Mutations at the interface between a nanobody and a tail terminator

The target is a tail terminator protein. Its site comprises a helix, the loop that follows it and a nearby stretch of loop rich in proline and lysine.

Target sequence: MKPPDLHTLVAHHLAELLGVPVVSTRPEGDKVPPKFVRIISTGGAGRYGRVFQGIQLTISSYAGSAATARDLAMQVDEAMNGLPVSALPVSKVTGNTPSDDPDPDTQQARHTATYQLTTIIR

Starting nanobody (VHH): QVQLVETGGGLVQPGGSLRLSCTASGFTDSRSVDNWVRQAPGKGLEWLSGIVSSGRNTYYVDSVKGRFTISRDNAKNTLYLQMNSLQPDDTAVYFCARWVYSGGTIDYGFFYWGQGTQVTVSS

Here is the predicted structure of the unmutated complex.
């Protein structure tokens, strides 16, 4: 059995809980959504044992101000820490506190945190 | 071909109300997050409100909570924004936007925007 596509499952889960776009590629151009979440797979521990996989997701929350981006990031943090009791195949989540991380290219306000997730492989 | 079309804008006096509609066509079965976003003259885009395709959850920026209500009518493929207690600061072009995501071929979906409808709040 191959591991679930946790990146996609988490992205859809966050979109449903937060009501904002969740993307891997930052939107560009004149009509960029002013509030959205970006998820990037940034590695992880990989497979260990026959049934577990560790993956790392870096999640950036974009909004119109630093305060609003922090609020979105805290909602993401709550949703991420709730994954082990959700329907998703995630047994453990650890991560850092979201921090102020303005986008250096666009100057958009954002907050970023990195999460390590453990999933069950079948 | 997918399309979003906003209607219902216009001129209204302070304290008045308007209801914006956004009719979607050409979309196949998919999950989406639908948003209202506005752009005041000379300013950037401001996210106002969102609703997931199930209609279960709605979201608002603090400045419009209690005044604006987002809703959907799935039978008509139409998104609404009821705007009450309008003030001159609400003058803007209002856009509906749909972010479509599904288990299909594209992991994080596509953004679609309407052309916008003008709302002017003035005495």

All structures and effects on binding are computed rather than measured. Numbering is sequential along each chain, not by an antibody scheme. Initially, the binder's CDR loops cover the target from His7 to Ser24, while its framework meets target Lys31 and Pro33 to Lys35. Each mutant is made from, and compared with, the best design so far, called the incumbent.

Following Val33 to Pro, Tyr108 to Gln and Phe111 to Ile, the predicted complex is far less stable. Val33 in CDR1 originally rests on target Ala15, Gly19 and Val20. In CDR3, Tyr108 lies against target His7, Ala11, Val23 and Ser24, and Phe111 against target Pro21 and Pro33. The mutant cannot be placed reliably, so lost nonpolar packing is only a possible cause.

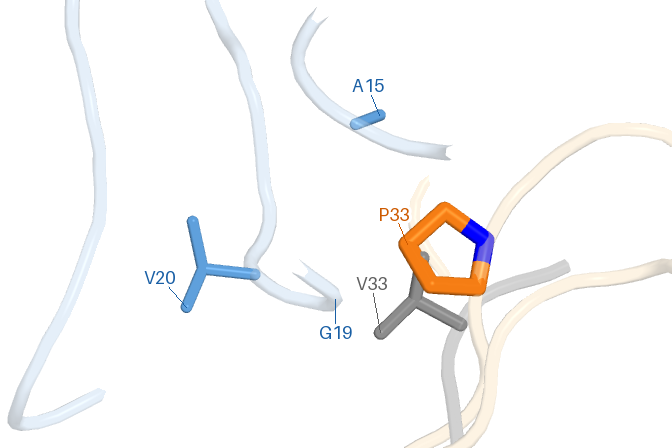
Val33 to Pro beside target Ala15, Gly19 and Val20, with the old side chain gray, the new one orange and the target blue. Throughout, dashed lines are the polar contacts of just the one model drawn; the discussion ignores those that don't recur across predictions.

Relative to the incumbent, Gly50 to Pro, Ser102 to Asp and Ile106 to Tyr give a better predicted binder, and all are retained. None of the new side chains makes appreciable contact, so the benefit is presumably indirect. The pose shifts: framework Trp47 leaves target Lys35 for Val32 and Pro33, and binder Arg56 hydrogen-bonds to the target Leu17 backbone as binder Asn57 releases that of Glu16.

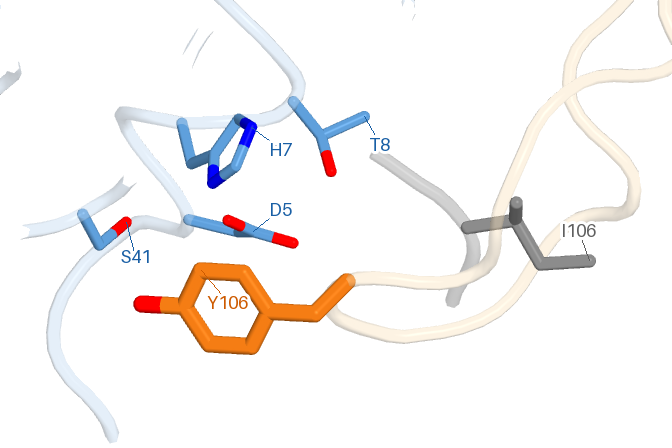
Ile106 to Tyr near target Asp5, His7 and Thr8, with the old binder overlaid on the new pose.

Gly103 to Ser with Tyr108 to Thr makes predicted binding stronger, and this mutant becomes the incumbent. Tyr108 only grazes target Thr25 in the shifted pose, so its ring probably has little packing to lose. Thr108 also makes only glancing contact, and Ser103 no steady contact, but the binder's Asp107 backbone gains hydrogen bonds to target Thr25.

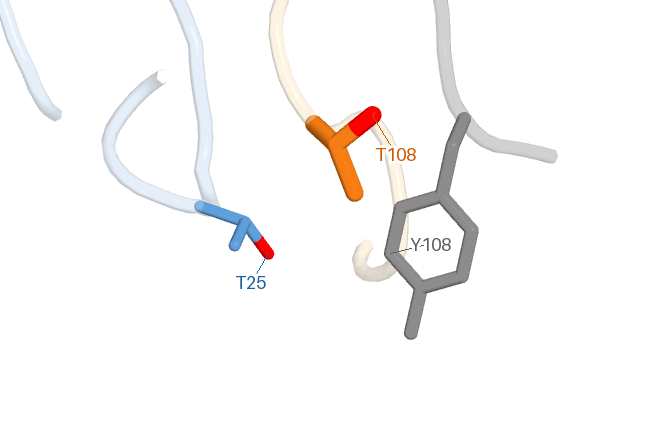
Tyr108 to Thr beside target Thr25, with the old binder overlaid on the new pose.

For the mutant with Val33 to Trp and Tyr101 to Lys, computed affinity declines sharply, and no dependable pose emerges. Tryptophan may be too large for valine's place against target Val20, while lysine puts a charge where an aromatic ring covers target His12 and Ala15.

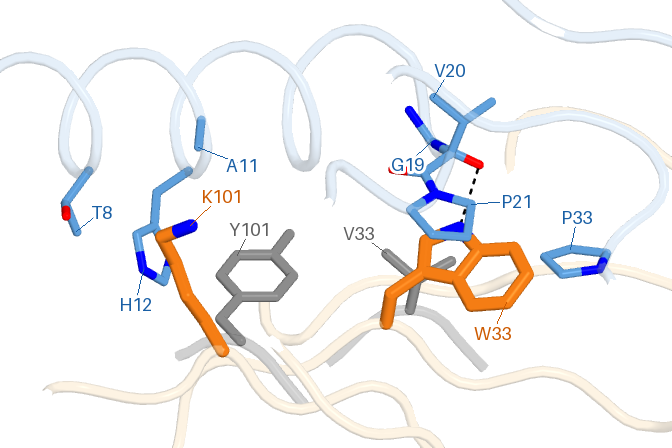
Val33 to Trp and Tyr101 to Lys among target Ala11, His12, Val20 and Pro21.

Val52 to Ser with Tyr101 to Phe is predicted to give a poorer binder. Ser52 trades valine's contact with target Gly19 for a hydrogen bond to the Glu16 backbone. Phe101 stays on the target helix, but binder Asp107 loses its bonds to target Thr25. The new polar contact apparently fails to compensate for the other changes.

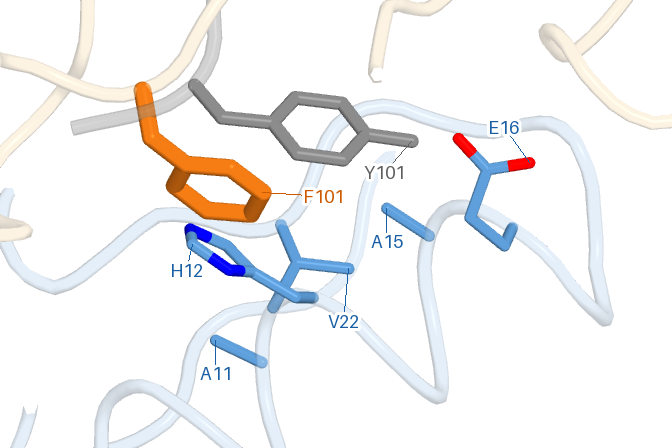
Tyr101 to Phe beside target Ala11, His12 and Ala15.

It would seem that Tyr101 to Leu with Thr108 to Leu leaves modelled affinity lower. Leu108 packs broadly across the target's helix and loop, but Leu101 keeps target His12 while losing Ala15, and the bonds to target Thr25 again disappear. Leucine may cover the helix less well than a flat ring at binder position 101.

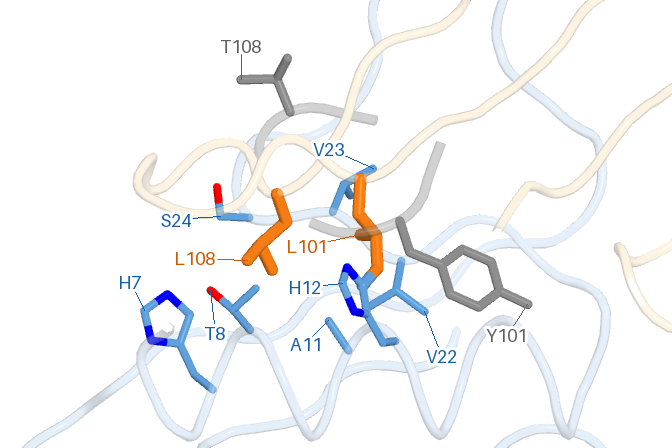
Thr108 to Leu and Tyr101 to Leu near target His7, His12 and Val23, with the old binder overlaid on the new pose.

Following Ser103 to Leu and Asp107 to Gln, the modelled complex is less stable. Leu103 gains a contact with target His12, but Gln107 merely brushes target Ser24 and no longer bonds to Thr25. Those bonds involve the binder's backbone, so their loss suggests a change in the shape of CDR3.

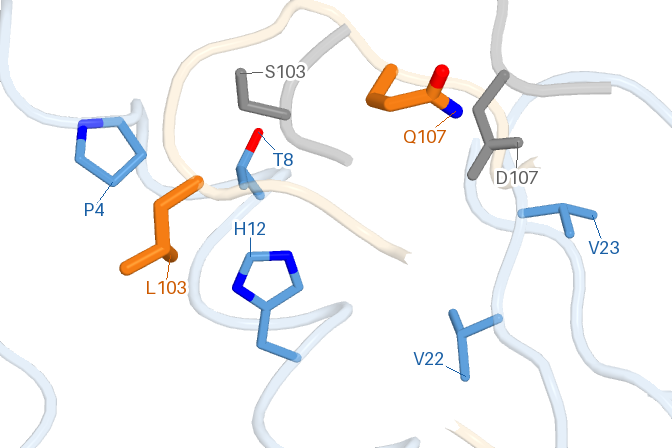
Asp107 to Gln and Ser103 to Leu near target Thr8, His12 and Val23.

Relative to the incumbent, Asp102 to Glu and Thr105 to Asn give a poorer predicted binder. Neither position has much contact before or after, so the effect may pass through their neighbours. Binder Trp99 loses target Val22, and binder Tyr101 leaves target His12 while gaining a bond to the Val22 backbone.

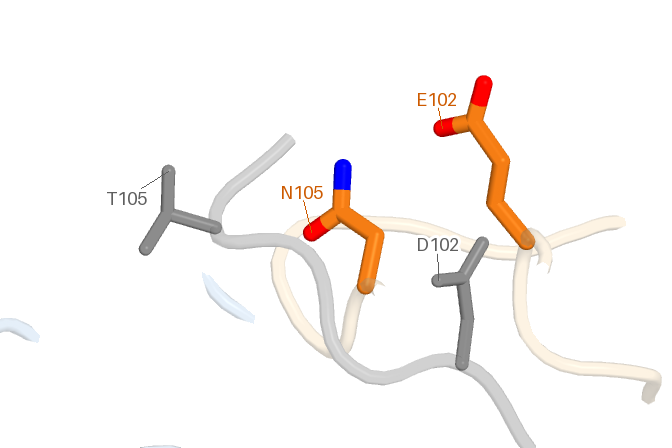
Thr105 to Asn and Asp102 to Glu, with no target residue close enough to draw.

Ser54 to Asn with Tyr59 to Glu makes predicted binding essentially no different, and the incumbent stays. Position 54 barely reaches target Glu16 either way. Glu59 replaces packing against target Lys35 with a salt bridge, a gain perhaps offset by lost contacts with target Gly19, Val20 and Val23.

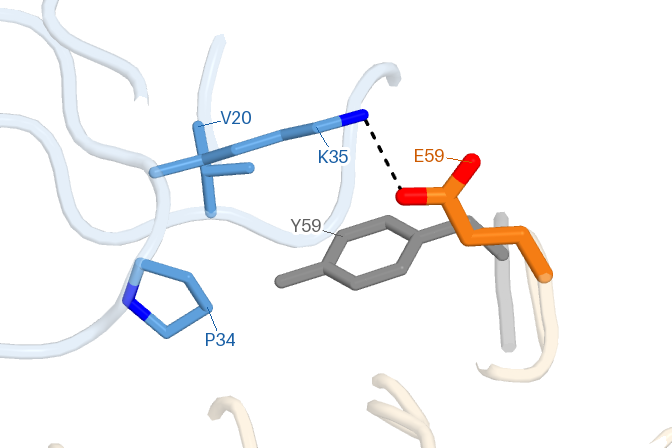
Tyr59 to Glu beside target Val20, Pro34 and Lys35.

For the mutant with Thr58 to Lys and Tyr101 to Phe, computed affinity declines steeply. Thr58 packs against target Leu18 and hydrogen-bonds to its backbone, whereas Lys58 finds no lasting partner. Phe101 keeps its helix contacts, and the bonds to target Thr25 vanish, as in the earlier Phe101 mutant. The larger drop here suggests that Thr58 matters, though it is not tested alone.

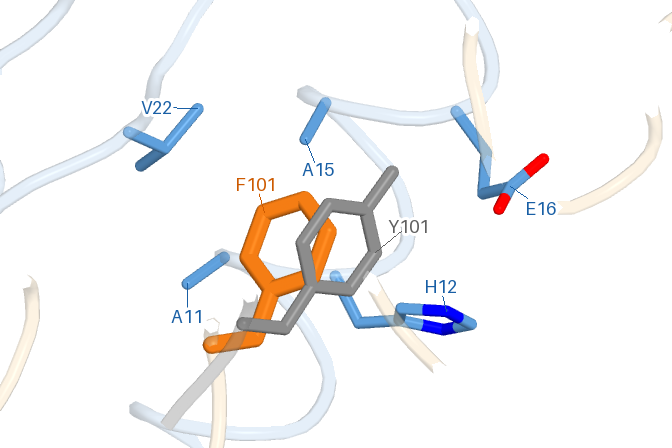
Tyr101 to Phe among target His12, Ala15, Glu16 and Val22.

Trp99 to Leu with Thr108 to Tyr is predicted to give a better binder, and both are carried forward. Leu99 keeps target Pro21 and Val23 but gives up Ala15 and Val22, and the pose shifts. The restored Tyr108 packs against target His7, Thr8, Ala11, Val23 and Ser24, hydrogen-bonding to the backbones of His7 and Ser24. The smaller residue at 99 may let this ring settle between helix and loop. The bonds to target Thr25 are lost here too, so they appear dispensable.

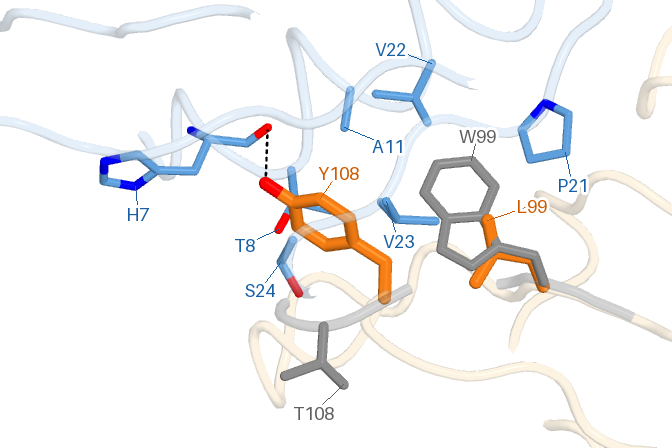
Thr108 to Tyr and Trp99 to Leu near target His7, Pro21, Val23 and Ser24, with the old binder overlaid on the new pose.

It would seem that Val33 to His, Tyr101 to Leu and Gly109 to Gln leave predicted affinity far lower. In the incumbent, Val33 sits on target Val20 and Pro21, Tyr101 covers the helix and bonds to the target Val22 backbone, and the Gly109 backbone bonds to target Ser24. Without a trustworthy pose for the mutant, the damage cannot be located.

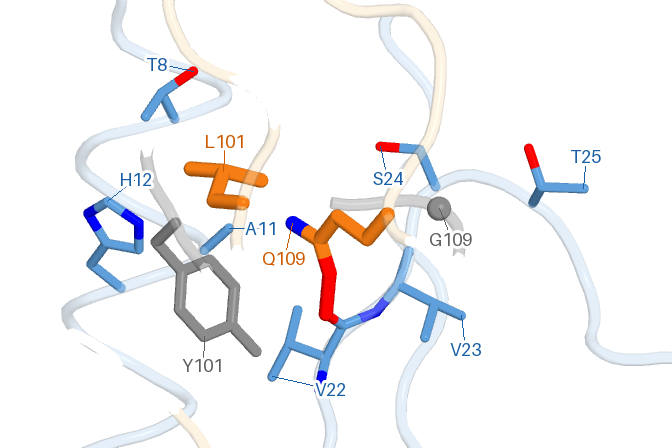
Tyr101 to Leu and Gly109 to Gln near target His12, Val22 and Ser24.

Following Arg31 to Lys, Val52 to Arg and Ser54 to Asn, the computed complex is much less stable. Lys31 preserves contact with target His12, and Arg52 bonds to the target Glu16 backbone. However, Asn54 lacks serine's bonds to Glu16, and binder Arg56 releases the backbones of target Glu16 and Leu17. The long arginine at 52 may displace CDR2 from the end of the helix.

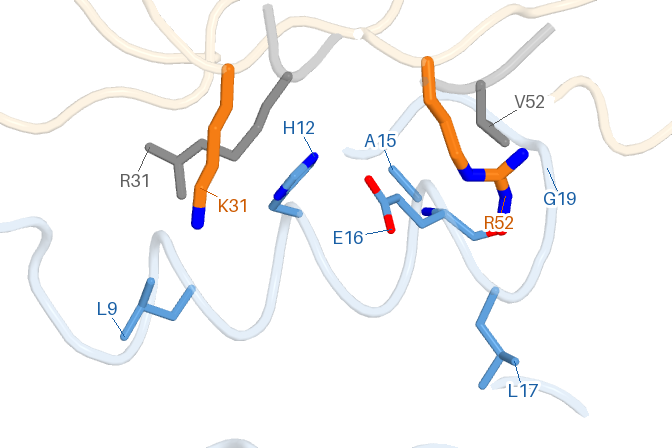
Val52 to Arg and Arg31 to Lys near target His12, Glu16 and Gly19.

Relative to the incumbent, Ser53 to Asn, Ser54 to Asn and Ser103 to Tyr give a roughly equivalent predicted binder, and are not retained. Tyr103 extends the contact at target Thr8 to Pro4, Leu9 and His12, and Asn53 bonds to target His12 and Glu16. These gains may only balance the thinner network of bonds between CDR2 and target Glu16.

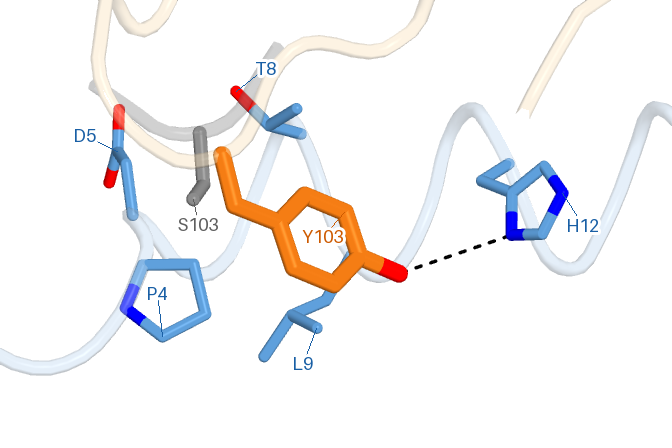
Ser103 to Tyr beside target Pro4, Thr8, Leu9 and His12.

Thr58 to Leu with Gly109 to Thr makes modelled binding weaker. Leu58 touches target Leu18 and Gly19 but loses threonine's hydrogen bond to the Gly19 backbone. Thr109 bonds to target Ser24 and Thr25, yet binder Leu99 loses target Val23 and binder Tyr59 loses target Pro34. Either mutation could be responsible.

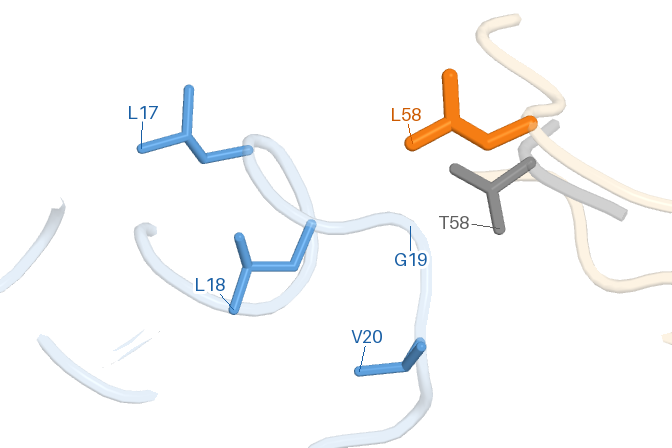
Thr58 to Leu beside target Leu17, Leu18, Gly19 and Val20.

For the mutant with Ser103 to Asp and Tyr108 to Phe, predicted affinity holds about steady, and the incumbent remains. Asp103 loses serine's contact with target Thr8. Phe108 keeps the packing and the backbone bond to target Ser24 but not the bond to His7, suggesting that the ring matters more than its hydroxyl.

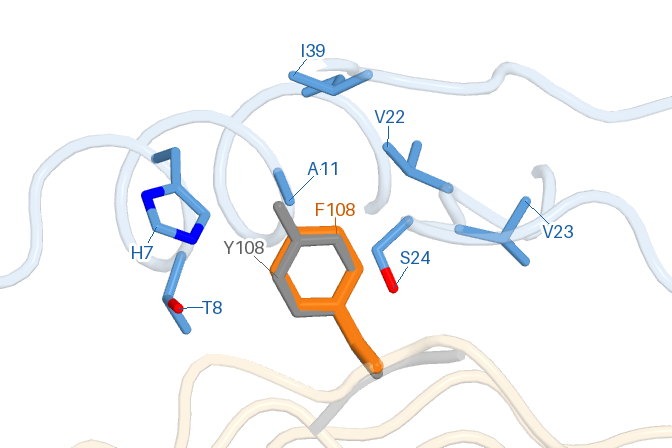
Tyr108 to Phe among target His7, Ala11, Val23 and Ser24.

Ser54 to Asn with Tyr108 to Trp is expected to give a poorer binder. Trp108 occupies the same patch and bonds to target Thr8, but loses the bonds to His7 and Ser24. Binder positions 53 and 54 also lose their bonds to target Glu16. Since Asn54 is tolerated in some other mutants, the larger ring is a plausible cause.

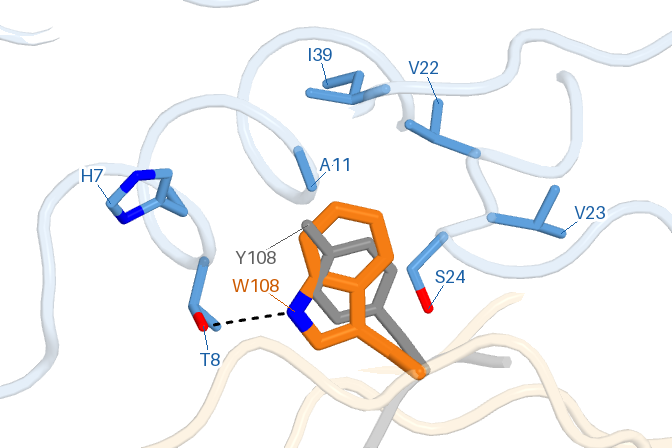
Tyr108 to Trp among target His7, Thr8, Val23 and Ser24.

The best design overall is the mutant made by Trp99 to Leu with Thr108 to Tyr. It differs from the start by Gly50 to Pro, Trp99 to Leu, Ser102 to Asp, Gly103 to Ser and Ile106 to Tyr. It is predicted to bind far better than the start, with moderate confidence in the modelled interface.

Final nanobody: QVQLVETGGGLVQPGGSLRLSCTASGFTDSRSVDNWVRQAPGKGLEWLSPIVSSGRNTYYVDSVKGRFTISRDNAKNTLYLQMNSLQPDDTAVYFCARLVYDSGTYDYGFFYWGQGTQVTVSS

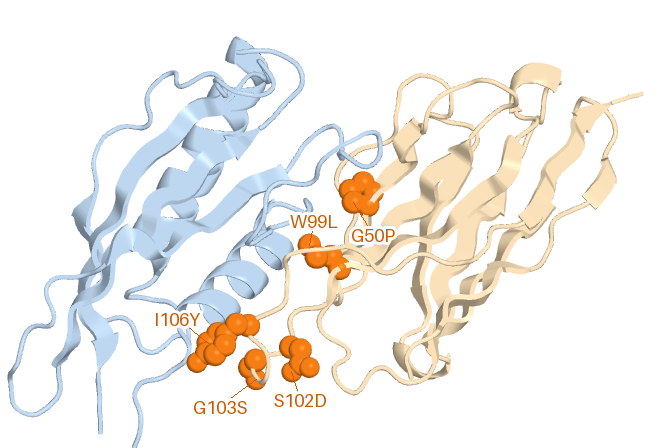
The final complex, with the target pale blue, the binder pale orange and side chains that differ from the start as orange spheres.

The predictions favor a binder that spans the target's helix and adjoining loop, though the preferences at each position are inferred from grouped mutations. In CDR3, they favor Tyr or Phe at 108 between target His7 and Ser24, together with Leu99 on target Pro21 and Val23, Tyr101 over target His12 and Ala15, and glycine at 109. In CDR2, they favor compact Val52, small hydrogen-bonding side chains at 53 and 54 facing target Glu16, and Thr58 against the target backbone. Binder Val33, Trp47 and Phe111 supply nonpolar surface for the target's loop prolines. The mutations to avoid are those seen only in poorer mutants, chiefly proline or bulky rings at 33, arginine at 52, tryptophan at 108, larger residues at 109, and replacements of Thr58 or Tyr101.